# Fitting a minibinder to an Mce-associated membrane protein

A surface rich in arginine poses a double problem: each arginine offers a charged tip to pair with and a long stem to lie against. Here those arginines sit among acidic groups, hydrophobic patches and exposed backbone, and a binder must accommodate them together.

The target is an Mce-associated membrane protein from Allokutzneria, possibly a single domain of it: MFAVGVGLGVRELSARVETPVVPAVVLPETTSRNPSANQPGPDTVQLTQDAATHPHAEEIRELLQRHFSAINRGDYEVWKTTVVQARVQEMPQSKWRAEYESTQDGSIYVHRVDATAGGALRVMLSLVSVQDPSKAPPEMRAKCIRWRVVYPLVPENGNWKINHGLYNSARTARC

The starting design is an 81-residue minibinder, with a long loop joining two helices: NDEDMTPEQRRERLAELDAEIDEIAKSWEQGDPNAKGKEADPEQSSVVLTEEEDAEQEAVLELIPRLWARRLRLVRLLAAQ

The predicted pose of the binder on its target:
Amino acid sequence: MFAVGVGLGVRELSARVETPVVPAVVLPETTSRNPSANQPGPDTVQLTQDAATHPHAEEIRELLQRHFSAINRGDYEVWKTTVVQARVQEMPQSKWRAEYESTQDGSIYVHRVDATAGGALRVMLSLVSVQDPSKAPPEMRAKCIRWRVVYPLVPENGNWKINHGLYNSARTARC
Amino acid sequence: NDEDMTPEQRRERLAELDAEIDEIAKSWEQGDPNAKGKEADPEQSSVVLTEEEDAEQEAVLELIPRLWARRLRLVRLLAAQ
């Protein structure tokens, strides 16, 4: 009787009780440490309580949301609005599309925002990236990668933009 | 215990928490400021964590919100004086 075992809503309706196909692999019964589904999780940017107290918290959340949504949708024009002009120049559309065409980013958490000299910010965040392994970094050719990164933000023409990351500032592990 | 502190003790504890949070943030910010991001130099990419390092960094991610909650409580206590 409880063969479904996963989270949802059989318990709700009986109109077609025969085979409720519920993607409950993300429910507590399935360990997320071994995500056999290779799913990145929700694509909404979430701030921890610490990050949410920052004076620019909502601006940062919106910037990052726009950035990751653009990647997930393959929207180069919107992605260009989120990064410094130097990064736009280094990533023409065809190169960008080749890098990101299989990428889906999710489980995006902003943990801390620090001010740096010159009015810049550093944003500590984590995310899960799912991609074709051939598009993953050479040091981790994996379908699913957990990232811990520091994004430098600088103002450009009155708007926050994501600058280049620092060398070796990103950390990765398999999902 | 925070409620039993004098204002001077609360300020001292707040400075200690700020230093601890800053040390954790520094362990996160490893990098050469002259290097480009991974897209600009694909041979200089990310640091792959061992299982042990990964577990340590997960523990750090859980620690930060607890330290901030303690910090916020001390700030509220100082403001109420």

Every structure and binding outcome here is a computed prediction, unsupported by affinity measurements. Each variant is built from, and compared with, the best design so far, called the incumbent. Replacements are always in the binder, and target residues are identified as such.

## Ser46Glu and Gln57Ser

Problem: Loop residue Ser46 hydrogen-bonds to target Glu139 and touches Trp147 and Ala170. Gln57, in the second helix, rests against target Arg148. Do Ser46Glu and Gln57Ser weaken predicted binding?

Solution: Yes, it is weaker, and no reliable binding geometry emerges. Glu46 might repel target Glu139, although either replacement could be responsible.

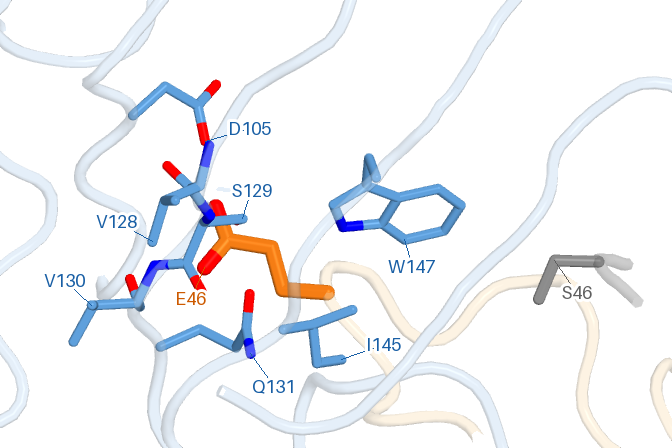
Ser46Glu overlaid on the earlier pose near target Asp105, Ser129 and Trp147, with the old side chain gray, the new orange and target residues blue. These views use one predicted model apiece and draw its polar contacts as dashes; the text goes by what most predictions agree on, which may be fewer bonds.

## Ala40Lys and Leu49Gln

Problem: In the loop, Ala40 has no lasting contact, while Leu49 lies against target Arg171 and pairs its backbone with Thr172. Is a colleague right to expect poorer binding from Ala40Lys with Leu49Gln?

Solution: The prediction agrees, and the docking becomes uncertain. Polar glutamine may cover the arginine's stem less well than leucine, but the added lysine could also matter.

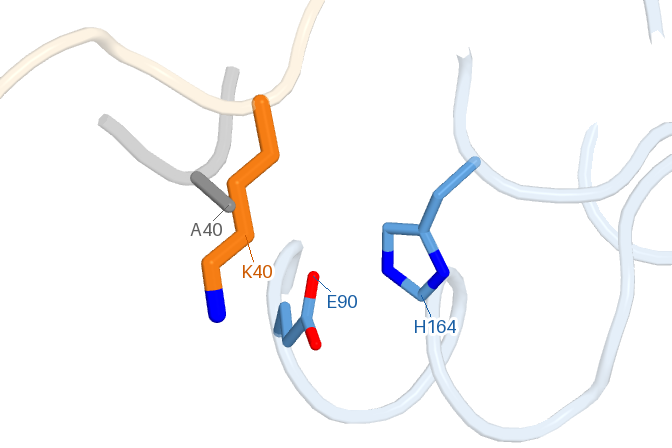
Ala40Lys overlaid on the earlier pose near target Glu90 and His164.

## Ile21His and Val47Gly

Problem: Ile21, in the first helix, touches target Arg112. Loop residue Val47 contacts target Asn168 and Arg171 and pairs its backbone with Ala170 and Thr172. How does binding shift, if at all, with Ile21His and Val47Gly?

Solution: Predicted binding shifts downward, with no trustworthy placement. Both replacements remove branched hydrophobic side chains, and glycine may also loosen the paired backbone.

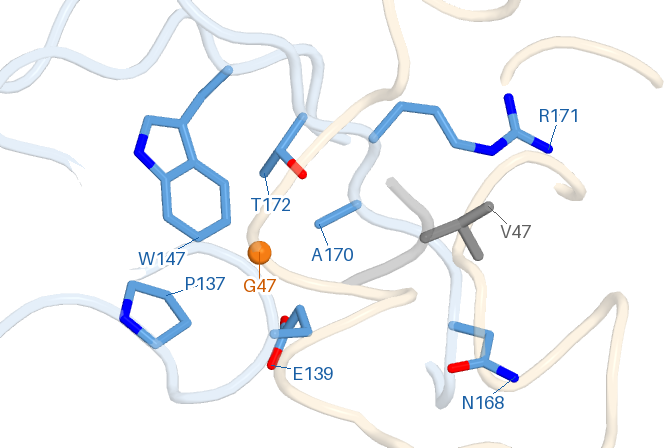
Val47Gly overlaid on the earlier pose near target Asn168, Ala170, Arg171 and Thr172.

## Gln57Tyr

Problem: Gln57 leans on Arg148 in a target strand. Does Gln57Tyr make a weaker binder?

Solution: Yes, weaker in the prediction, which finds no dependable arrangement. Aromatic rings can stack on arginine, but this position may lack room for one.

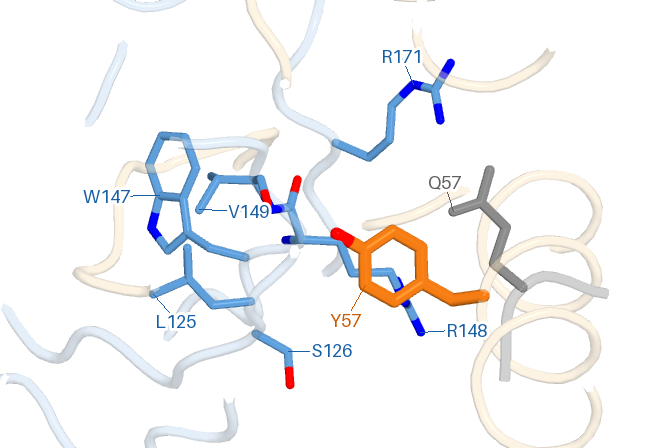
Gln57Tyr overlaid on the earlier pose near target Trp147, Arg148 and Arg171.

## Gln44Leu and Trp68Phe

Problem: Loop residue Gln44 touches target Tyr167, and Trp68 in the second helix hydrogen-bonds to target Asp50. Is it true that Gln44Leu with Trp68Phe binds more poorly?

Solution: No, predicted binding is comparable, and the incumbent stays. Leu44 only grazes the target, while Phe68 touches target Asp50 without a hydrogen bond. The binder repositions and Gln57 gains a hydrogen bond to target Arg148, perhaps compensating.

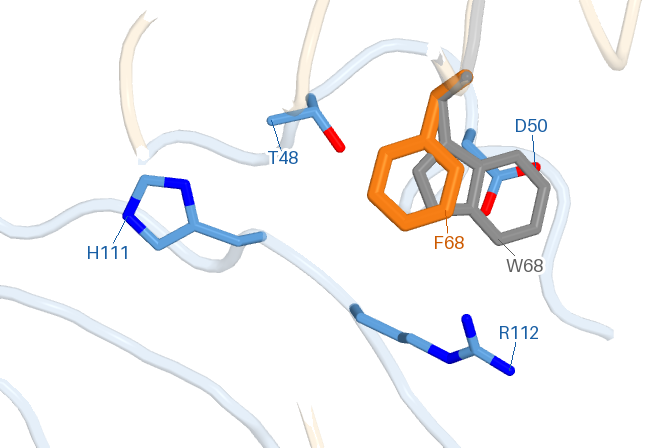
Trp68Phe near target Asp50, His111 and Arg112, with the old binder overlaid on the new pose.

## Glu43Arg

Problem: Glu43 sits in the loop without a regular target partner. Which way, if any, does Glu43Arg move binding?

Solution: Predicted binding rises sharply, and this variant becomes the incumbent. Arg43 forms a salt bridge with target Asp105 and takes over from Ser46 against target Trp147. As the binder resettles, Lys38 and Ala40 pair backbones with target Tyr167 and Gly165, and Asp41 bridges to target Arg87. Arginine probably anchors the loop by suiting both an acid and an aromatic ring.

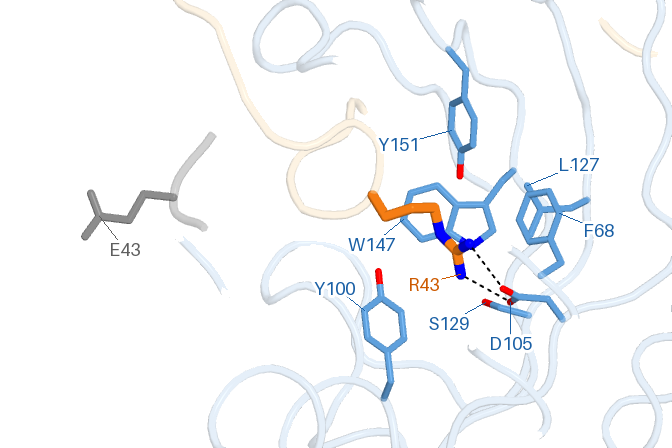
Glu43Arg near target Tyr100, Asp105 and Trp147, with the old binder overlaid on the new pose.

## Ile21Gln and Asp54Arg

Problem: Ile21 meets target Arg112, while Asp54 in the second helix forms salt bridges with target Arg146 and Arg148. Would Ile21Gln and Asp54Arg weaken binding?

Solution: Yes, the modelled binding is weaker. In the altered pose, Gln21 leaves target Arg112, and Arg54 keeps a contact with target Ala173 but loses the bridges. Placing a positive charge among arginines is a likely cost, though it is not tested alone.

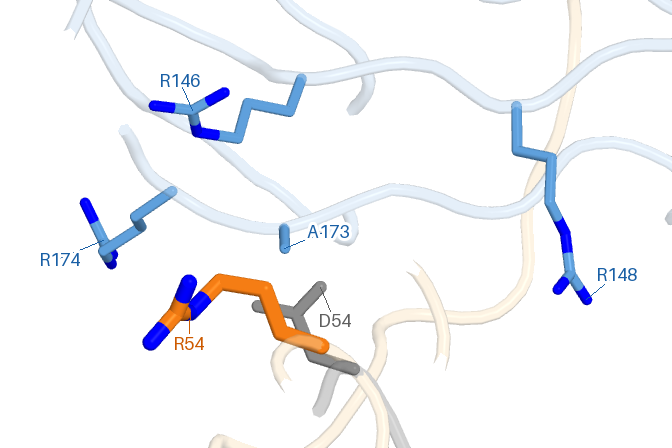
Asp54Arg near target Arg146, Arg148, Ala173 and Arg174.

## Ser45Phe and Val47Trp

Problem: Loop residue Ser45 touches target Tyr167 and hydrogen-bonds to the backbone of Asn168. Val47 lies along target Ala170 to Thr172. A colleague expects poorer binding from Ser45Phe with Val47Trp; do you?

Solution: Predicted binding is far poorer, and no convincing complex forms. These large rings probably crowd a stretch that must approach the target's backbone closely, and phenylalanine lacks serine's hydroxyl.

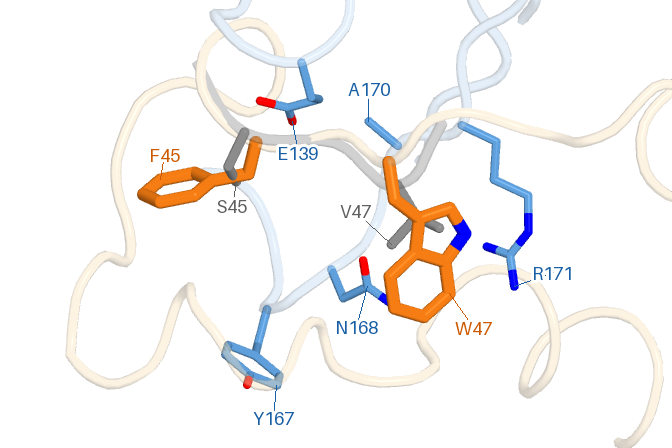
Ser45Phe and Val47Trp near target Tyr167, Asn168, Ala170 and Arg171.

## Gln57Ala and Pro65Leu

Problem: In the second helix, Gln57 contacts target Arg148 and Pro65 has no consistent partner. How does binding respond to Gln57Ala with Pro65Leu?

Solution: It moves upward in the prediction, and both replacements join the incumbent. Ala57 still touches target Arg148, and Leu65 reaches target Thr48. The binder adjusts, letting Asp22 form a salt bridge with target Arg112. Alanine and leucine both suit helices, and removing proline may help especially, but their contributions cannot be separated.

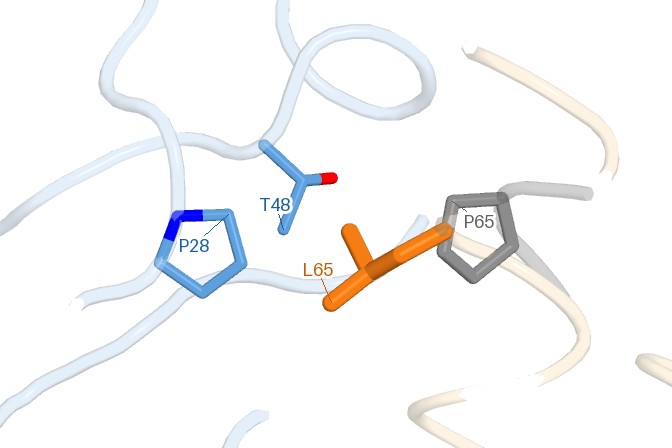
Pro65Leu near target Pro28 and Thr48.

## Ala57Glu and Leu72Glu

Problem: Ala57 sits against target Arg148, and Leu72, farther along the helix, brushes target Gln49. Do Ala57Glu and Leu72Glu make a weaker binder?

Solution: Not weaker, just about equivalent in the prediction, so neither is kept. Glu57 forms salt bridges with target Arg148 and Arg171, Glu72 stays peripheral, and Val47 loses touch with target Arg171. The new charge pairs may merely repay the cost of shedding water.

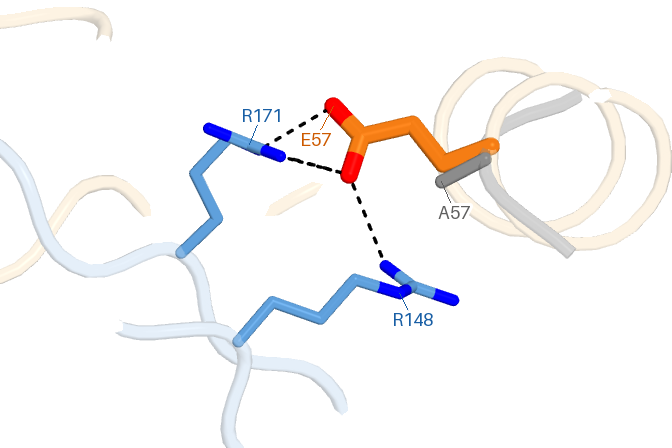
Ala57Glu near target Arg148 and Arg171.

## Glu29Phe and Ala40Thr

Problem: Glu29, in the first helix, bridges to target Arg122 and touches Val150 and Ser169. Ala40 pairs its backbone with target Gly165. Is it true that Glu29Phe with Ala40Thr binds less well?

Solution: No, computed binding is similar, and the incumbent stands. Phe29 spreads over target Asp114, Arg122, Met124 and Val150, apparently trading a salt bridge for surface contact. Thr40 preserves the backbone pairing.

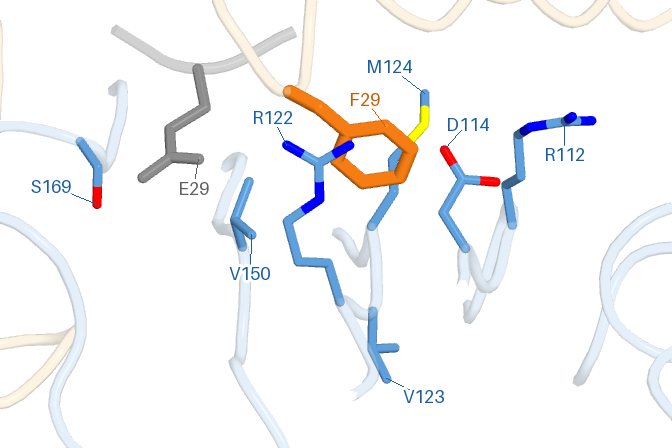
Glu29Phe near target Asp114, Arg122, Met124 and Val150.

## Arg43Pro and Glu58Lys

Problem: Arg43 engages target Asp105 and Trp147, while Glu58 in the second helix bridges to target Arg146 and Arg148. What happens to binding with Arg43Pro and Glu58Lys?

Solution: Predicted binding falls steeply, leaving no credible docking. Proline cannot supply arginine's charge or reach, and lysine would face like charges. Either could account for the loss.

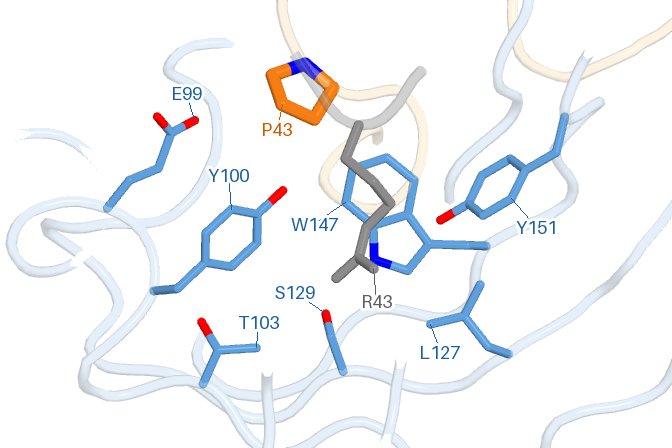
Arg43Pro overlaid on the earlier pose near target Tyr100, Thr103 and Trp147.

## Gln44Asn

Problem: Loop residue Gln44 now only skims target Glu139. Does Gln44Asn weaken binding?

Solution: No, the prediction is about level, and glutamine stays. Asn44 lightly touches target Glu99, suggesting that little depends on this side chain's length.

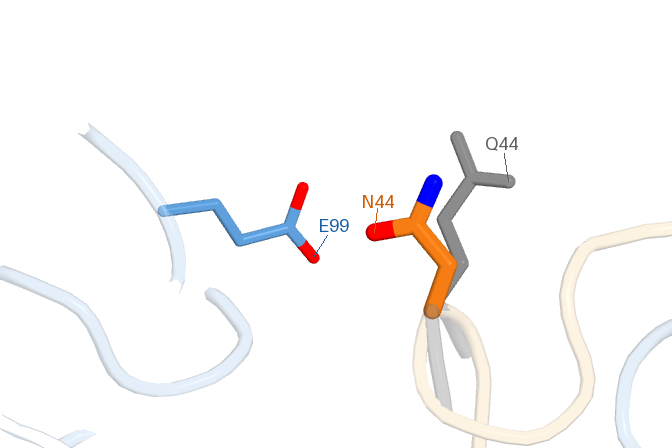
Gln44Asn near target Glu99.

## Ile64Met and Trp68Gln

Problem: In the second helix, Ile64 has no stable contact. Trp68 touches target Gln49, Asp50 and Thr53, hydrogen-bonding to the aspartate. Would you side with a colleague who expects poorer binding from Ile64Met with Trp68Gln?

Solution: Predicted binding is actually stronger, and the pair enters the incumbent. Met64 reaches target Met124. Gln68 keeps the bond to target Asp50 and adds one to the backbone of His111, while a change in pose brings Ile21 against target Arg112. Methionine's flexible reach and glutamine's versatile amide may both contribute.

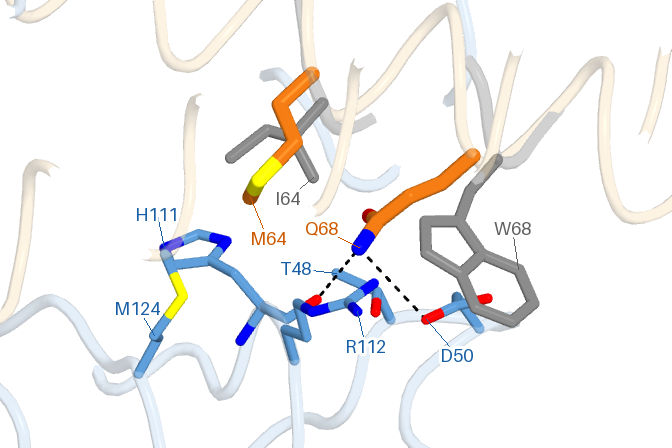
Ile64Met and Trp68Gln near target Asp50, His111 and Met124, with the old binder overlaid on the new pose.

## Glu58Tyr

Problem: Glu58 now forms salt bridges with target Arg33, Arg146 and Arg148. How does binding shift, if at all, with Glu58Tyr?

Solution: It shifts downward in the prediction. Tyr58 rests against target Arg33, the bridges disappear, and the binder moves. This lone replacement suggests that the arginine cluster prefers a negative charge here to an aromatic ring.

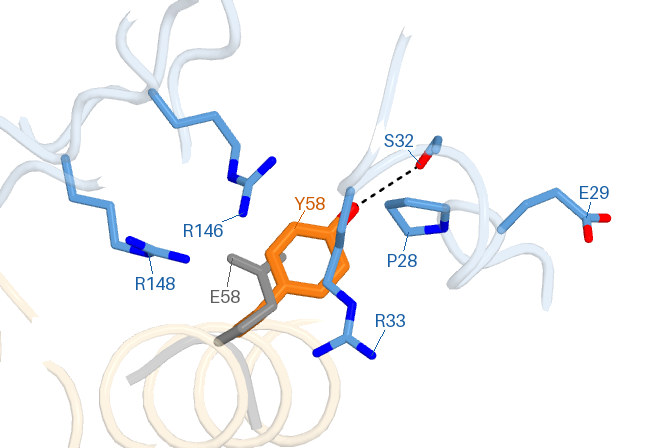
Glu58Tyr near target Arg33, Arg146 and Arg148.

## Gln30Lys

Problem: Loop residue Gln30 hydrogen-bonds through its backbone to target Arg171. Is the Gln30Lys variant a weaker binder?

Solution: It is predicted to be roughly equivalent and is not retained. Lys30 makes the same backbone bond, which probably explains the tolerance.

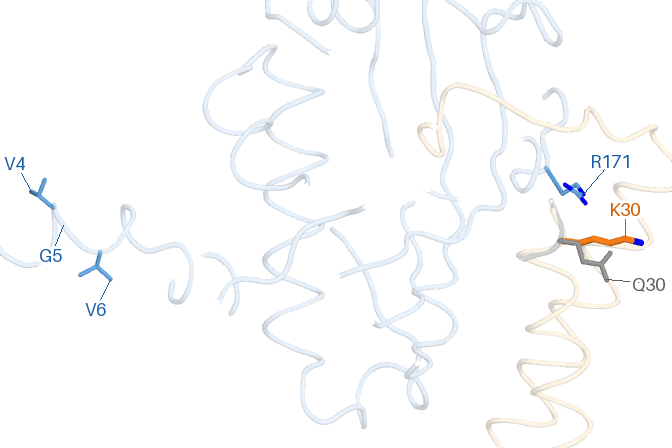
Gln30Lys near target Val4, Gly5, Val6 and Arg171.

## Gly31Thr and Glu39Phe

Problem: In the loop, Gly31 skirts target Leu166 to Ser169, and Glu39 touches target His164. Is it true that Gly31Thr with Glu39Phe binds more poorly?

Solution: No, modelled binding is comparable, so the incumbent remains. Thr31 has no persistent contact, and Phe39 meets target Leu166. Ala35 gains contact with target Tyr167 while Asp32 loses its backbone pairing there, so gains and losses may cancel.

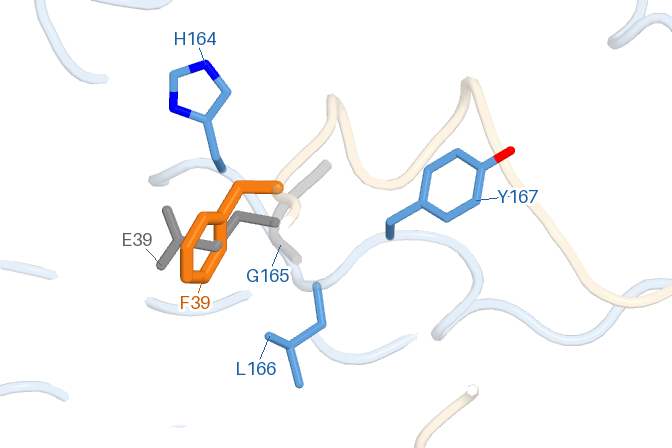
Glu39Phe near target His164, Gly165, Leu166 and Tyr167.

## The resulting design

The best design overall carries Glu43Arg, Gln57Ala, Ile64Met, Pro65Leu and Trp68Gln: NDEDMTPEQRRERLAELDAEIDEIAKSWEQGDPNAKGKEADPRQSSVVLTEEEDAEAEAVLELMLRLQARRLRLVRLLAAQ

Its predicted binding is far better than that of the starting design, and its interface is modelled with confidence.

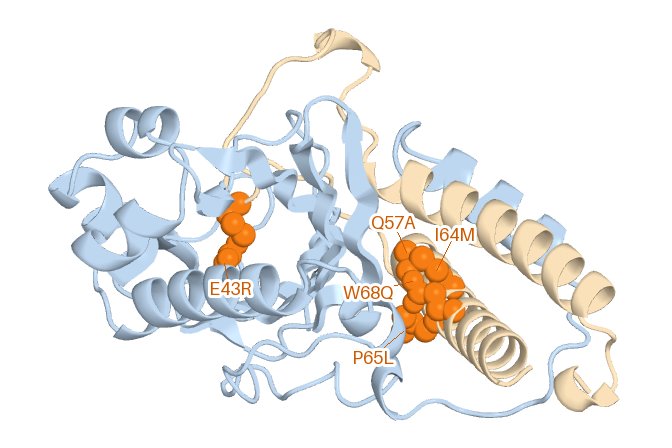
The final complex, with the target pale blue, the binder pale orange and side chains that differ from the start shown as orange spheres.

## What this target wants

The predictions favor arginine at binder position 43, paired with target Asp105 and lying against Trp147. This is the clearest gain from a single replacement. They also favor acids at binder positions 54 and 58, facing target Arg146 and Arg148, with the firmer evidence at 58.

The binder's loop follows the target's backbone from Gly165 to Thr172. The favored designs keep small, polar Ser45 and Ser46 and hydrophobic Val47 and Leu49, although each is only ever replaced alongside another residue.

In the binder's helices, Ile21 and Asp22 meet target Arg112, and the untested Trp28 lies against target Met124 and Arg148. The predictions favor Ala57 together with Leu65, and flexible Met64 together with hydrogen-bonding Gln68. Binder positions 29, 30, 39 and 44 appear more permissive.

The predictions argue against a bulky ring at binder position 57 and against removing the acid at 58. Less directly, they discourage positive charges facing the arginine cluster and large aromatics at 45 and 47. Even an added salt bridge need not improve predicted binding, so each replacement is best judged by its effect on the whole interface.